Designing an antibody against a CdiI immunity protein domain

The target is a CdiI immunity protein domain-containing protein, possibly just one domain of it. The site is mostly helical and takes in residues from V3 to F14, D22 to W38 and E78 to E87, along with P89 in a loop.

Target sequence: MPVQKYKKYYTLMFDQNKELFDHFAKIHHGYQADPSAWSDQFHQVGQDIKDVMRDWERRLCSGTERGHYAQYSSKLAEKFWLEIKQEFPLIDEVGLIKKQLAHSRLLKK

The binder is an antibody Fv, with heavy (HC) and light (LC) chains each numbered sequentially. Residues with no chain label belong to the target.

Starting design: VH: QVQLQQSGPGLVKPSGTLSLTCAVSGASISNRRLLSWVRQSPGRGLEWIGGITYYGATYYSPSLKSRVTMSVDQPKNQFSLHLTSVTAADTAVYYCARKIVIDEYWGQGTLVTVSS VL: DIQLTQSPSSLSVSVGDRVTITCRASQAIDKLLAWYQQKPGKAPKLLLYAVDDLESGVPSRFSGSGSGTDFTLTISSLQPEDFATYYCQHQNYFWFFGGGTKVEIK

Folding the sequences together gives this model.
Amino acid sequence: MPVQKYKKYYTLMFDQNKELFDHFAKIHHGYQADPSAWSDQFHQVGQDIKDVMRDWERRLCSGTERGHYAQYSSKLAEKFWLEIKQEFPLIDEVGLIKKQLAHSRLLKK
Amino acid sequence: QVQLQQSGPGLVKPSGTLSLTCAVSGASISNRRLLSWVRQSPGRGLEWIGGITYYGATYYSPSLKSRVTMSVDQPKNQFSLHLTSVTAADTAVYYCARKIVIDEYWGQGTLVTVSS
Amino acid sequence: DIQLTQSPSSLSVSVGDRVTITCRASQAIDKLLAWYQQKPGKAPKLLLYAVDDLESGVPSRFSGSGSGTDFTLTISSLQPEDFATYYCQHQNYFWFFGGGTKVEIK
Repeated sequence: MPVQKYKKYYTLMFDQNKELFDHFAKIHHGYQADPSAWSDQFHQVGQDIKDVMRDWERRLCSGTERGHYAQYSSKLAEKFWLEIKQEFPLIDEVGLIKKQLAHSRLLKK
Repeated sequence: QVQLQQSGPGLVKPSGTLSLTCAVSGASISNRRLLSWVRQSPGRGLEWIGGITYYGATYYSPSLKSRVTMSVDQPKNQFSLHLTSVTAADTAVYYCARKIVIDEYWGQGTLVTVSS
Repeated sequence: DIQLTQSPSSLSVSVGDRVTITCRASQAIDKLLAWYQQKPGKAPKLLLYAVDDLESGVPSRFSGSGSGTDFTLTISSLQPEDFATYYCQHQNYFWFFGGGTKVEIK
């Protein structure tokens, strides 16, 4: 498997969206240190950046989903998200606030 | 190409402050990645000290957090380590490192000895 | 707090041997697990990234596998230049290193 393809696509994604990524990096750091203070920005900007990340995942995997390349495409996607998690370890937490808020409201009843 | 050049004193007195600087050439530190310091005591394993982002956010090893500070000097393309109240246990080779998706670069290492 | 335990701590082996080094995490971790080679007087050199991705210029005799808590570095046929100390490393915001495995000539 060409290791360079998912690294190349990560680099292109970042470079073409540098302002968004730099902005989210600061929010992500703030969220790690103080989730309650940064939650709104983390989940709002986090949705935007995850949409970009999903679009680039689709571009990365384009043309490799068929035949004997299907396993290769799945592995590329896995590695692409590992590169993302190296930069943004909390990326999978984007969206969890809705579940926590719903849970809190149920406990008050 | 990209190089990390370390500088700083190799001898520090007990209770003093260990201070090291890592100068980056061939690439800007304002790029996006964590800049780290790692140390290795003689004949021992690698120990991560901490890291700093180009915009100044810090992450410190819990065991050293009370004694460590890091800083970035973007105009000089440098980042620095300060470790206070040193003892003989802080004698080690200190490395700076820049780890990113495409490239990983390490400084040459600086032996710092803590001795009277 | 994540601890990485490498085994064995040292190996005595001959050129041509198959070498297997294990890294065990104190809790399940994702696949941000790297392997480093270090020779005396030198900075660590990255060998593998993300469990099984070889860095540029690293010979194909090096391979990695694992998930969860158990990860393995394999050298399929040891060469003279492979006598070194090997470290596993995991990262999130913090970096975690294994204790190292010294591979020595028998």

All structures and binding effects here are computed predictions, not laboratory measurements. Each variant is built on, and compared with, the best design so far.

What happens with HC I100E and LC K31P/D53E? HC I100 has no steady contact, LC K31 pairs with E78 and rests on L82, and LC D53 engages Y6 and K79. The variant is predicted to bind worse. No reliable pose emerges, though proline cannot keep the salt bridge to E78 and may strain the loop.

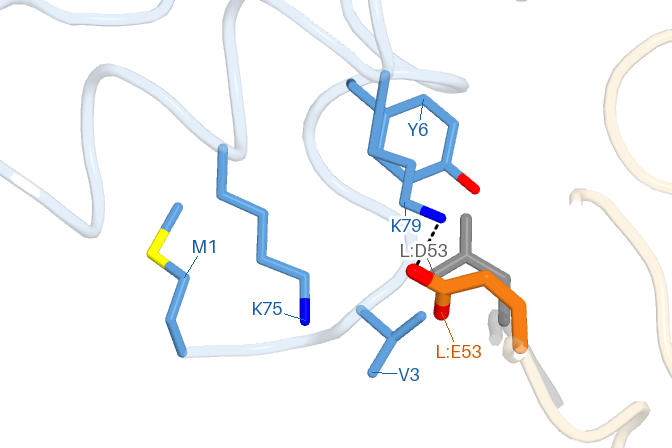
LC D53E near Y6, K75 and K79, with the old side chain gray, the new one orange and target residues blue. Each close-up shows one of several predicted models, with close polar atoms joined by dashes; some don't hold up in repeat predictions, and the text doesn't count them.

How about HC Y59W with LC D30T? HC Y59, in CDR-H2, packs against H29 and hydrogen-bonds to it, while LC D30 grazes K85. The pair is predicted to be very harmful. The complex cannot be placed with confidence; perhaps tryptophan, bulkier and without a hydroxyl, fits poorly at H29.

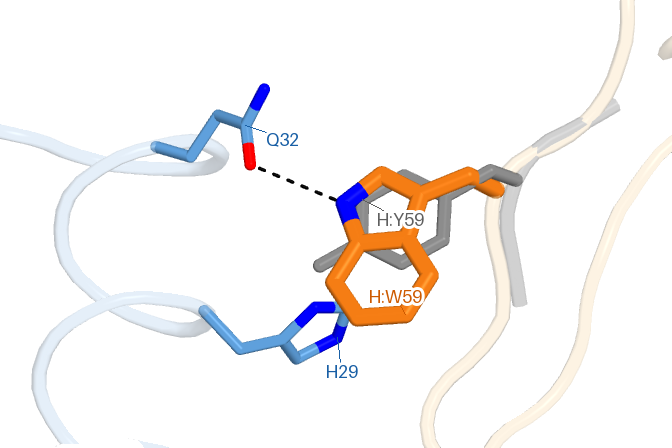
HC Y59W beside H29 and Q32.

What does HC Y54W/Y55F do in the same loop? HC Y54 hydrogen-bonds to D22, and HC Y55 lies on A25 and K26, bonding to the A25 backbone. This variant is predicted to bind better and becomes the best design so far. HC W54 packs on D22, and HC F55 covers A25, K26 and now H29. Broader packing may outweigh the lost hydrogen bonds, though neither substitution can be credited alone.

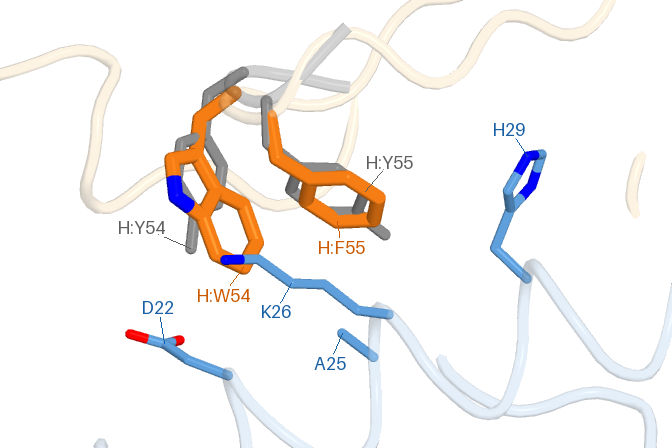
HC Y54W/Y55F with D22, A25, K26 and H29.

Where do HC F55L and LC Y49L/D52M lead? HC F55 covers A25, K26 and H29, the framework residue LC Y49 touches K7 and bonds to E83, and LC D52 pairs with K79. Predicted binding is far worse. There is no trustworthy pose to inspect, but removing aromatic rings and a salt bridge together plausibly costs too much.

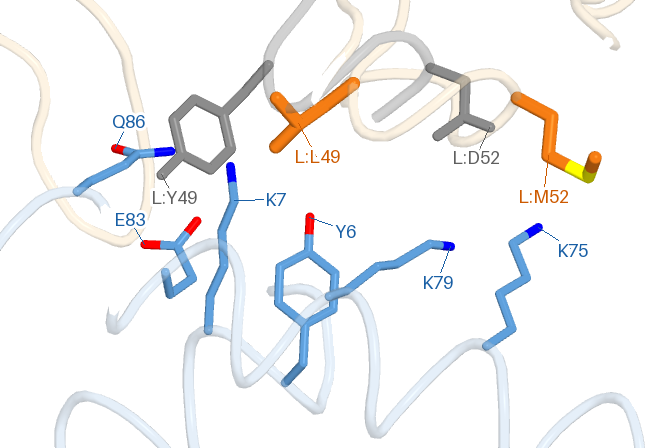
LC Y49L/D52M near K7, K79 and E83.

What follows from HC R33M/W54M/A57L/I102T? HC R33 packs on F14 and pairs with E87, while HC W54 meets D22, HC A57 meets H29 and HC I102 meets T11. The set is predicted to be harmful. Neither methionine holds a steady contact, HC T102 only skims K7 and T11, and HC Y59 loses its bond to H29. HC L57 adds packing on K26, apparently too little compensation.

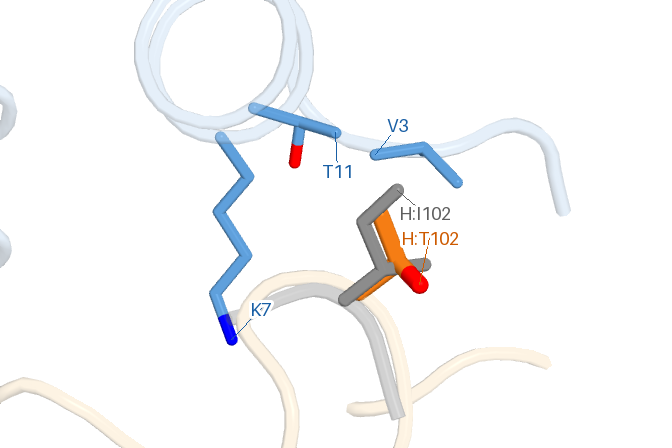
HC I102T near V3, K7 and T11.

How does HC F55R/A57H/K99S fare? HC F55 and HC A57 both touch H29, and HC K99, in CDR-H3, brushes Q86. It is predicted to bind much worse. Its pose is uncertain, but an arginine near K26 could bring charge repulsion where a ring used to pack.

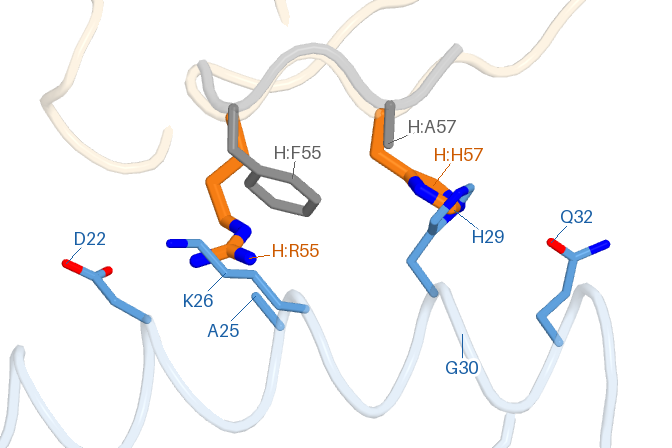
HC F55R/A57H laid onto the earlier design's pose, near A25, K26 and H29.

And HC F55I/Y59L with LC D52W? The two HC rings both lie against H29, and LC D52 forms a salt bridge with K79. The prediction is a large loss of binding. No dependable pose results. Aliphatic side chains may be poor stand-ins for those rings, and tryptophan offers K79 no opposite charge.

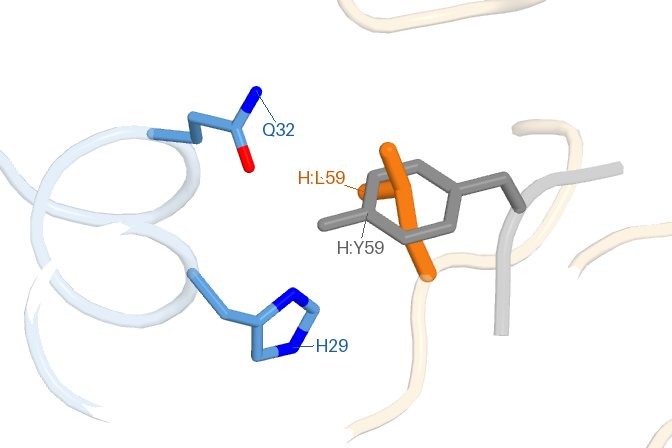
HC Y59L beside H29 and Q32.

What comes of HC F55P with LC S56G? HC F55 sits on A25, K26 and H29, whereas LC S56 hardly reaches M1. These substitutions are predicted to be severely harmful, and the binder finds no convincing placement. Proline is the likelier cause, since it removes the aromatic ring and constrains the CDR-H2 backbone.

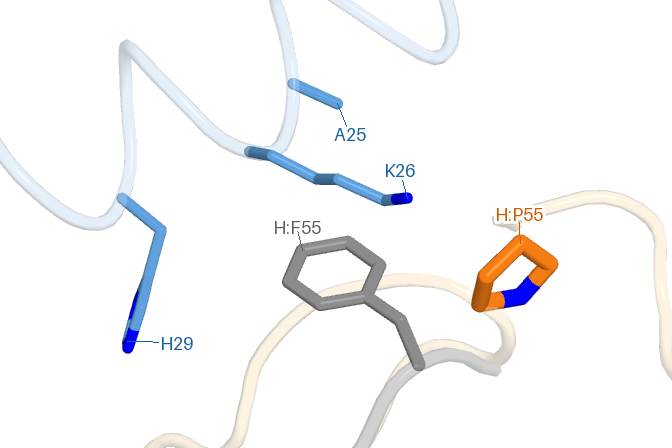
HC F55P with A25, K26 and H29.

What is the effect of LC Y49F/Y93I? LC Y49 touches K7 and hydrogen-bonds to E83, and LC Y93, in CDR-L3, packs on H28, Q32 and P89. The pair is predicted to be harmless, with binding about the same, and is not carried forward. LC F49 packs on K7, E83 and Q86, while LC I93 keeps Q32 and P89. Both hydroxyls seem dispensable here, although a gain could be masking a loss.

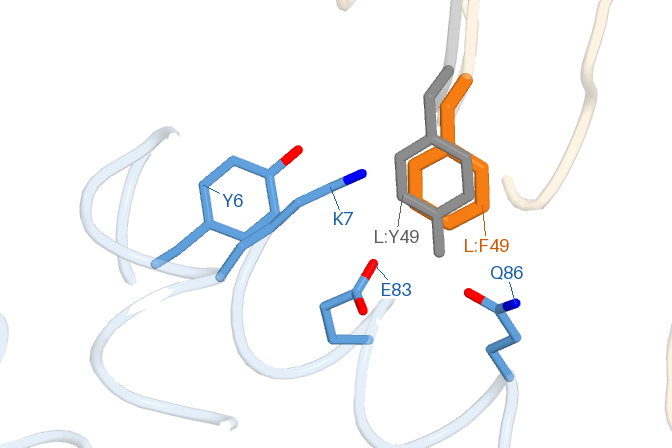
LC Y49F among K7, E83 and Q86.

What about HC S30R/T53F/W54R/A57P? HC S30 grazes K18, HC T53 has no steady partner, HC W54 rests on D22 and HC A57 on H29. Binding is predicted to be far worse. HC R54 packs on F14 but comes close to the like charge of K18, and HC F55 slips off K26 and H29. Repulsion and a reshaped loop could both contribute.

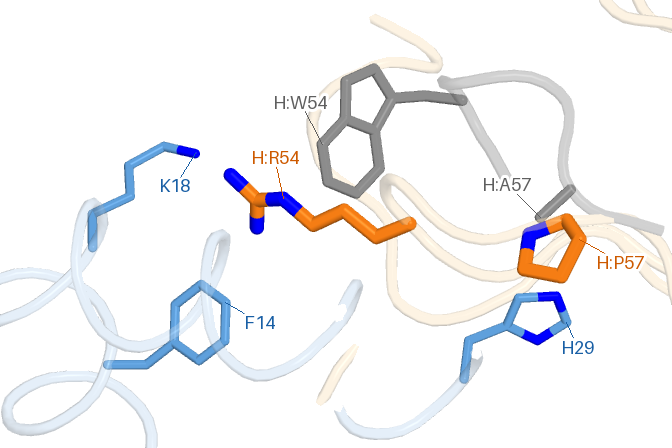
HC W54R/A57P near F14, K18 and H29, with the old binder laid onto the new pose.

What does HC F55Y/V101I bring? HC F55 packs on A25, K26 and H29, and HC V101 on K7, Y10 and E83. This variant is predicted to bind worse. The tyrosine keeps the packing and regains its bond to the A25 backbone, while HC I101 loses K7. That loss may matter, but the contacts do not clearly explain the result.

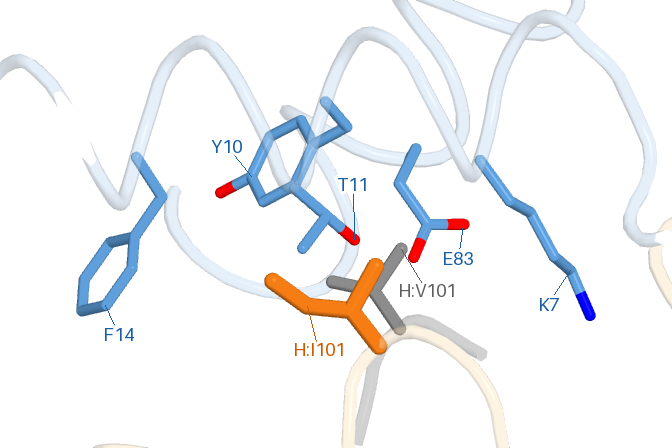
HC V101I near K7, Y10 and E83.

How does the interface respond to HC R33K/W54R/V101R/I102T? HC R33 touches F14 and pairs with E87, HC W54 touches D22, HC V101 lies on K7, Y10 and E83, and HC I102 on T11. The combination is predicted to be very harmful. HC K33 and HC R101 make no steady contact, and HC F55 again leaves K26 and H29. HC R54 pairs with D22 but also sits near K18, which may cancel the benefit.

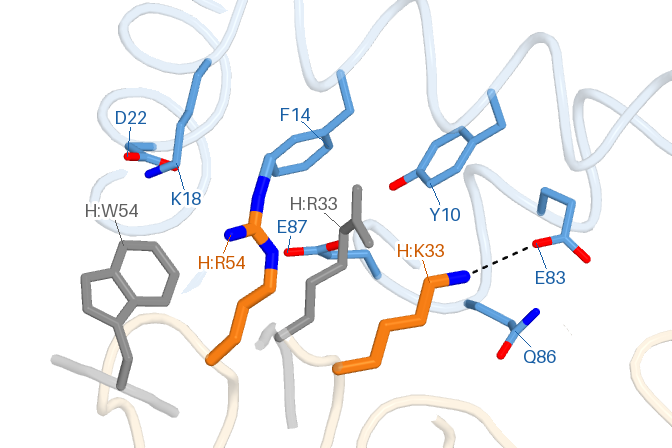
HC R33K/W54R with F14, K18, D22 and E87.

What should we expect from HC S30N/Y59K? HC S30 is at the fringe by K18, and HC Y59 packs on and bonds to H29. Predicted binding is worse. HC N30 stays marginal, HC K59 finds no steady partner, and LC Y93 loses H28 and P89. Losing the tyrosine probably loosens this side of the interface.

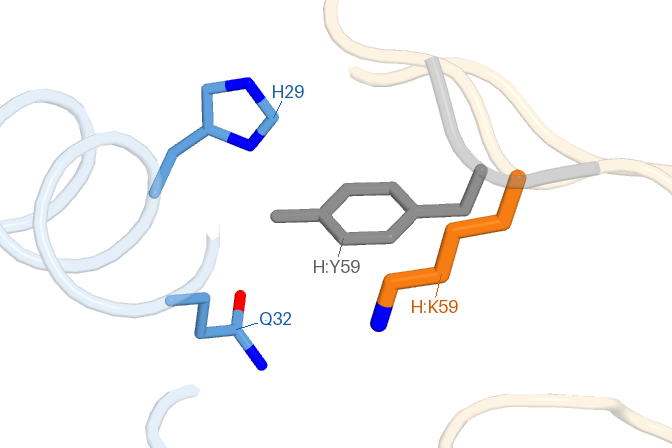
HC Y59K beside H29 and Q32.

What happens with HC A57F and LC N92T/Y93F? HC A57 touches H29, LC N92 skims P89, and LC Y93 packs on H28, Q32 and P89. The set is predicted to be helpful and becomes the best design so far. HC F57 covers H29 and G30, LC F93 extends its packing to H29 and L90, and HC T53 now meets H29, while LC T92 remains peripheral. The gain plausibly comes from both chains enclosing H29.

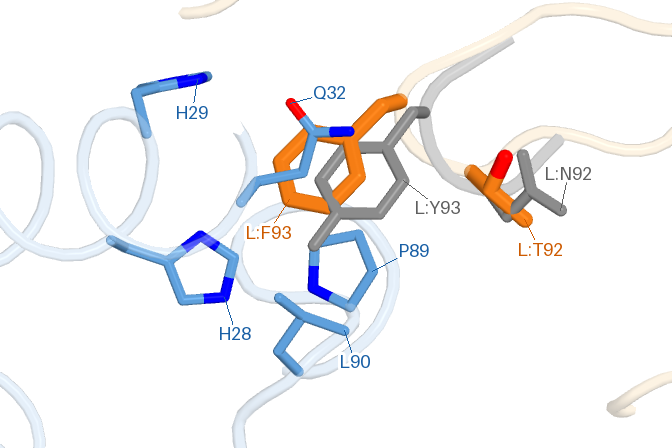
LC N92T/Y93F with H28, H29, Q32, P89 and L90.

Where do HC R33Q/Y59F and LC Y49T take us? HC R33 packs on E87, HC Y59 bonds to H29 and packs on it and Q32, and LC Y49 rests on K7. The variant is predicted to bind worse. HC Q33 has no steady contact, and HC F59 keeps only its packing on H29. LC T49 bonds to K7, but that seems not to repay the losses.

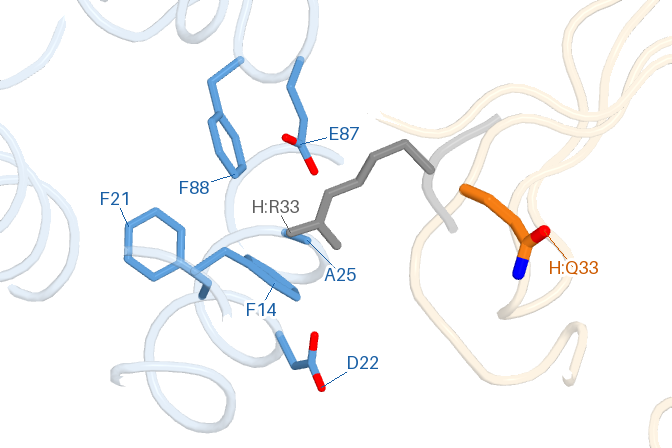
HC R33Q near F14, D22 and E87.

How about HC F57Y/Y59R with LC D52N/F93M? HC F57, HC Y59 and LC F93 surround H29, and LC D52 pairs with K79. A large drop in binding is predicted. The pose shifts: HC Y57 trades G30 for K26, HC R59 and LC M93 contact only Q32, and LC N52 holds K79 by a hydrogen bond alone. Dismantling the aromatic cluster is a likely cause.

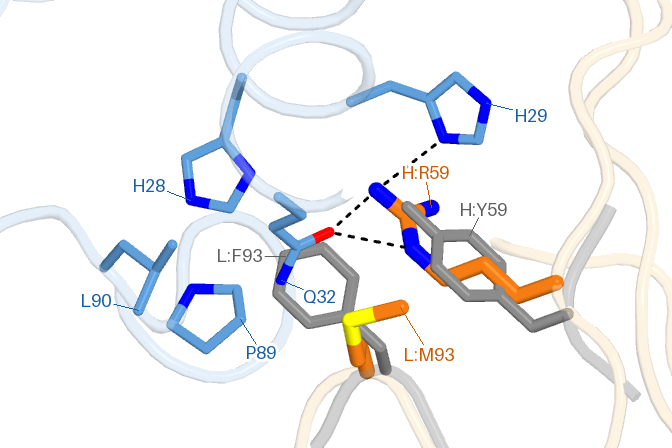
HC Y59R and LC F93M near H28, H29, Q32 and P89.

What do HC N31D/V101L/I102W and LC D30E do? HC N31 has no steady contact, HC V101 engages K7, Y10 and E83, HC I102 touches V3, and LC D30 brushes L82 and K85. The variant is predicted to bind better and is the new best design so far. HC W102 spreads over Y6, K7, Y10 and E83 and bonds to T11, while HC L101 only grazes T11 and HC D31 stays unengaged. LC E30 pairs with K85, and HC K99 with E83. The broad indole and the longer acid probably help, though neither is tested alone.

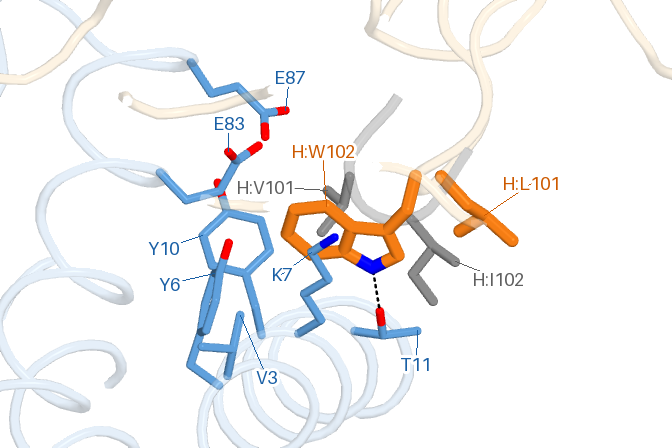
HC V101L/I102W among Y6, K7, Y10, T11 and E83.

What results from HC F55V with LC F93Y? HC F55 packs on K26 and H29, and LC F93 on H28, H29, Q32 and P89. The pair is predicted to be strongly harmful. HC V55 lies on D22, A25 and K26, LC Y93 turns toward E87, and HC R33 loses its salt bridges to E83 and E87. Both new residues miss H29, which likely explains much of the loss.

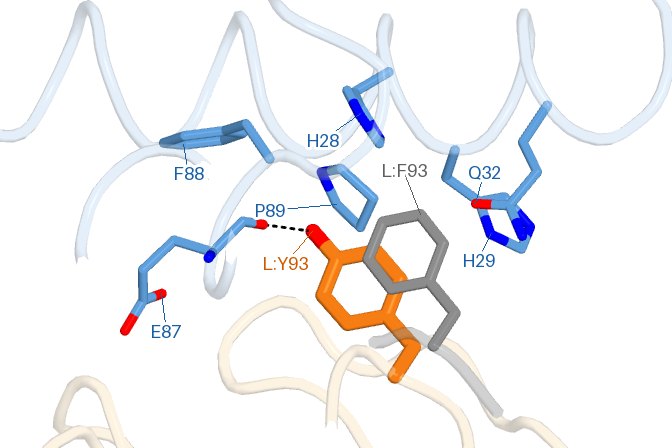
LC F93Y near H28, H29, Q32, E87 and P89.

The best design overall carries HC N31D/Y54W/Y55F/A57F/V101L/I102W and LC D30E/N92T/Y93F. It is predicted to bind far better than the start, with a confidently modelled interface.

Final design: VH: QVQLQQSGPGLVKPSGTLSLTCAVSGASISDRRLLSWVRQSPGRGLEWIGGITWFGFTYYSPSLKSRVTMSVDQPKNQFSLHLTSVTAADTAVYYCARKILWDEYWGQGTLVTVSS VL: DIQLTQSPSSLSVSVGDRVTITCRASQAIEKLLAWYQQKPGKAPKLLLYAVDDLESGVPSRFSGSGSGTDFTLTISSLQPEDFATYYCQHQTFFWFFGGGTKVEIK

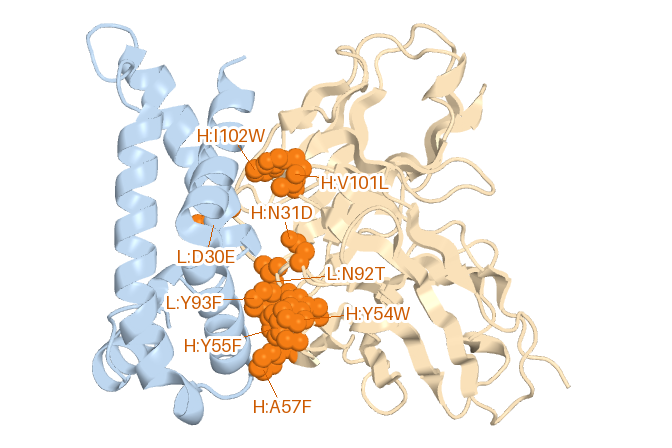
The whole final complex, with the target pale blue, the binder pale orange and side chains that differ from the start as orange spheres.

So what does this target want? The predictions favor aromatic rings around H29: phenylalanine at HC 55, HC 57 and LC 93, and tyrosine at HC 59, whose hydroxyl can bond to the histidine. They also favor a large aromatic at HC 102, lying across Y6, K7 and Y10.

Along the helix from E78 to E87, they favor complementary charge. HC R32, HC R33 and HC K99 face the acidic patch of E83 and E87, LC K31 meets E78, and acids at LC 30, 52 and 53 meet K85 or K79. LC L32 adds hydrophobic packing on L82.

The predictions argue against replacing HC F55, HC Y59, HC R33 or LC D52, and against putting arginine at HC 54 near K18 or proline in CDR-H2. Since every variant combines substitutions, these are recurring patterns rather than isolated effects.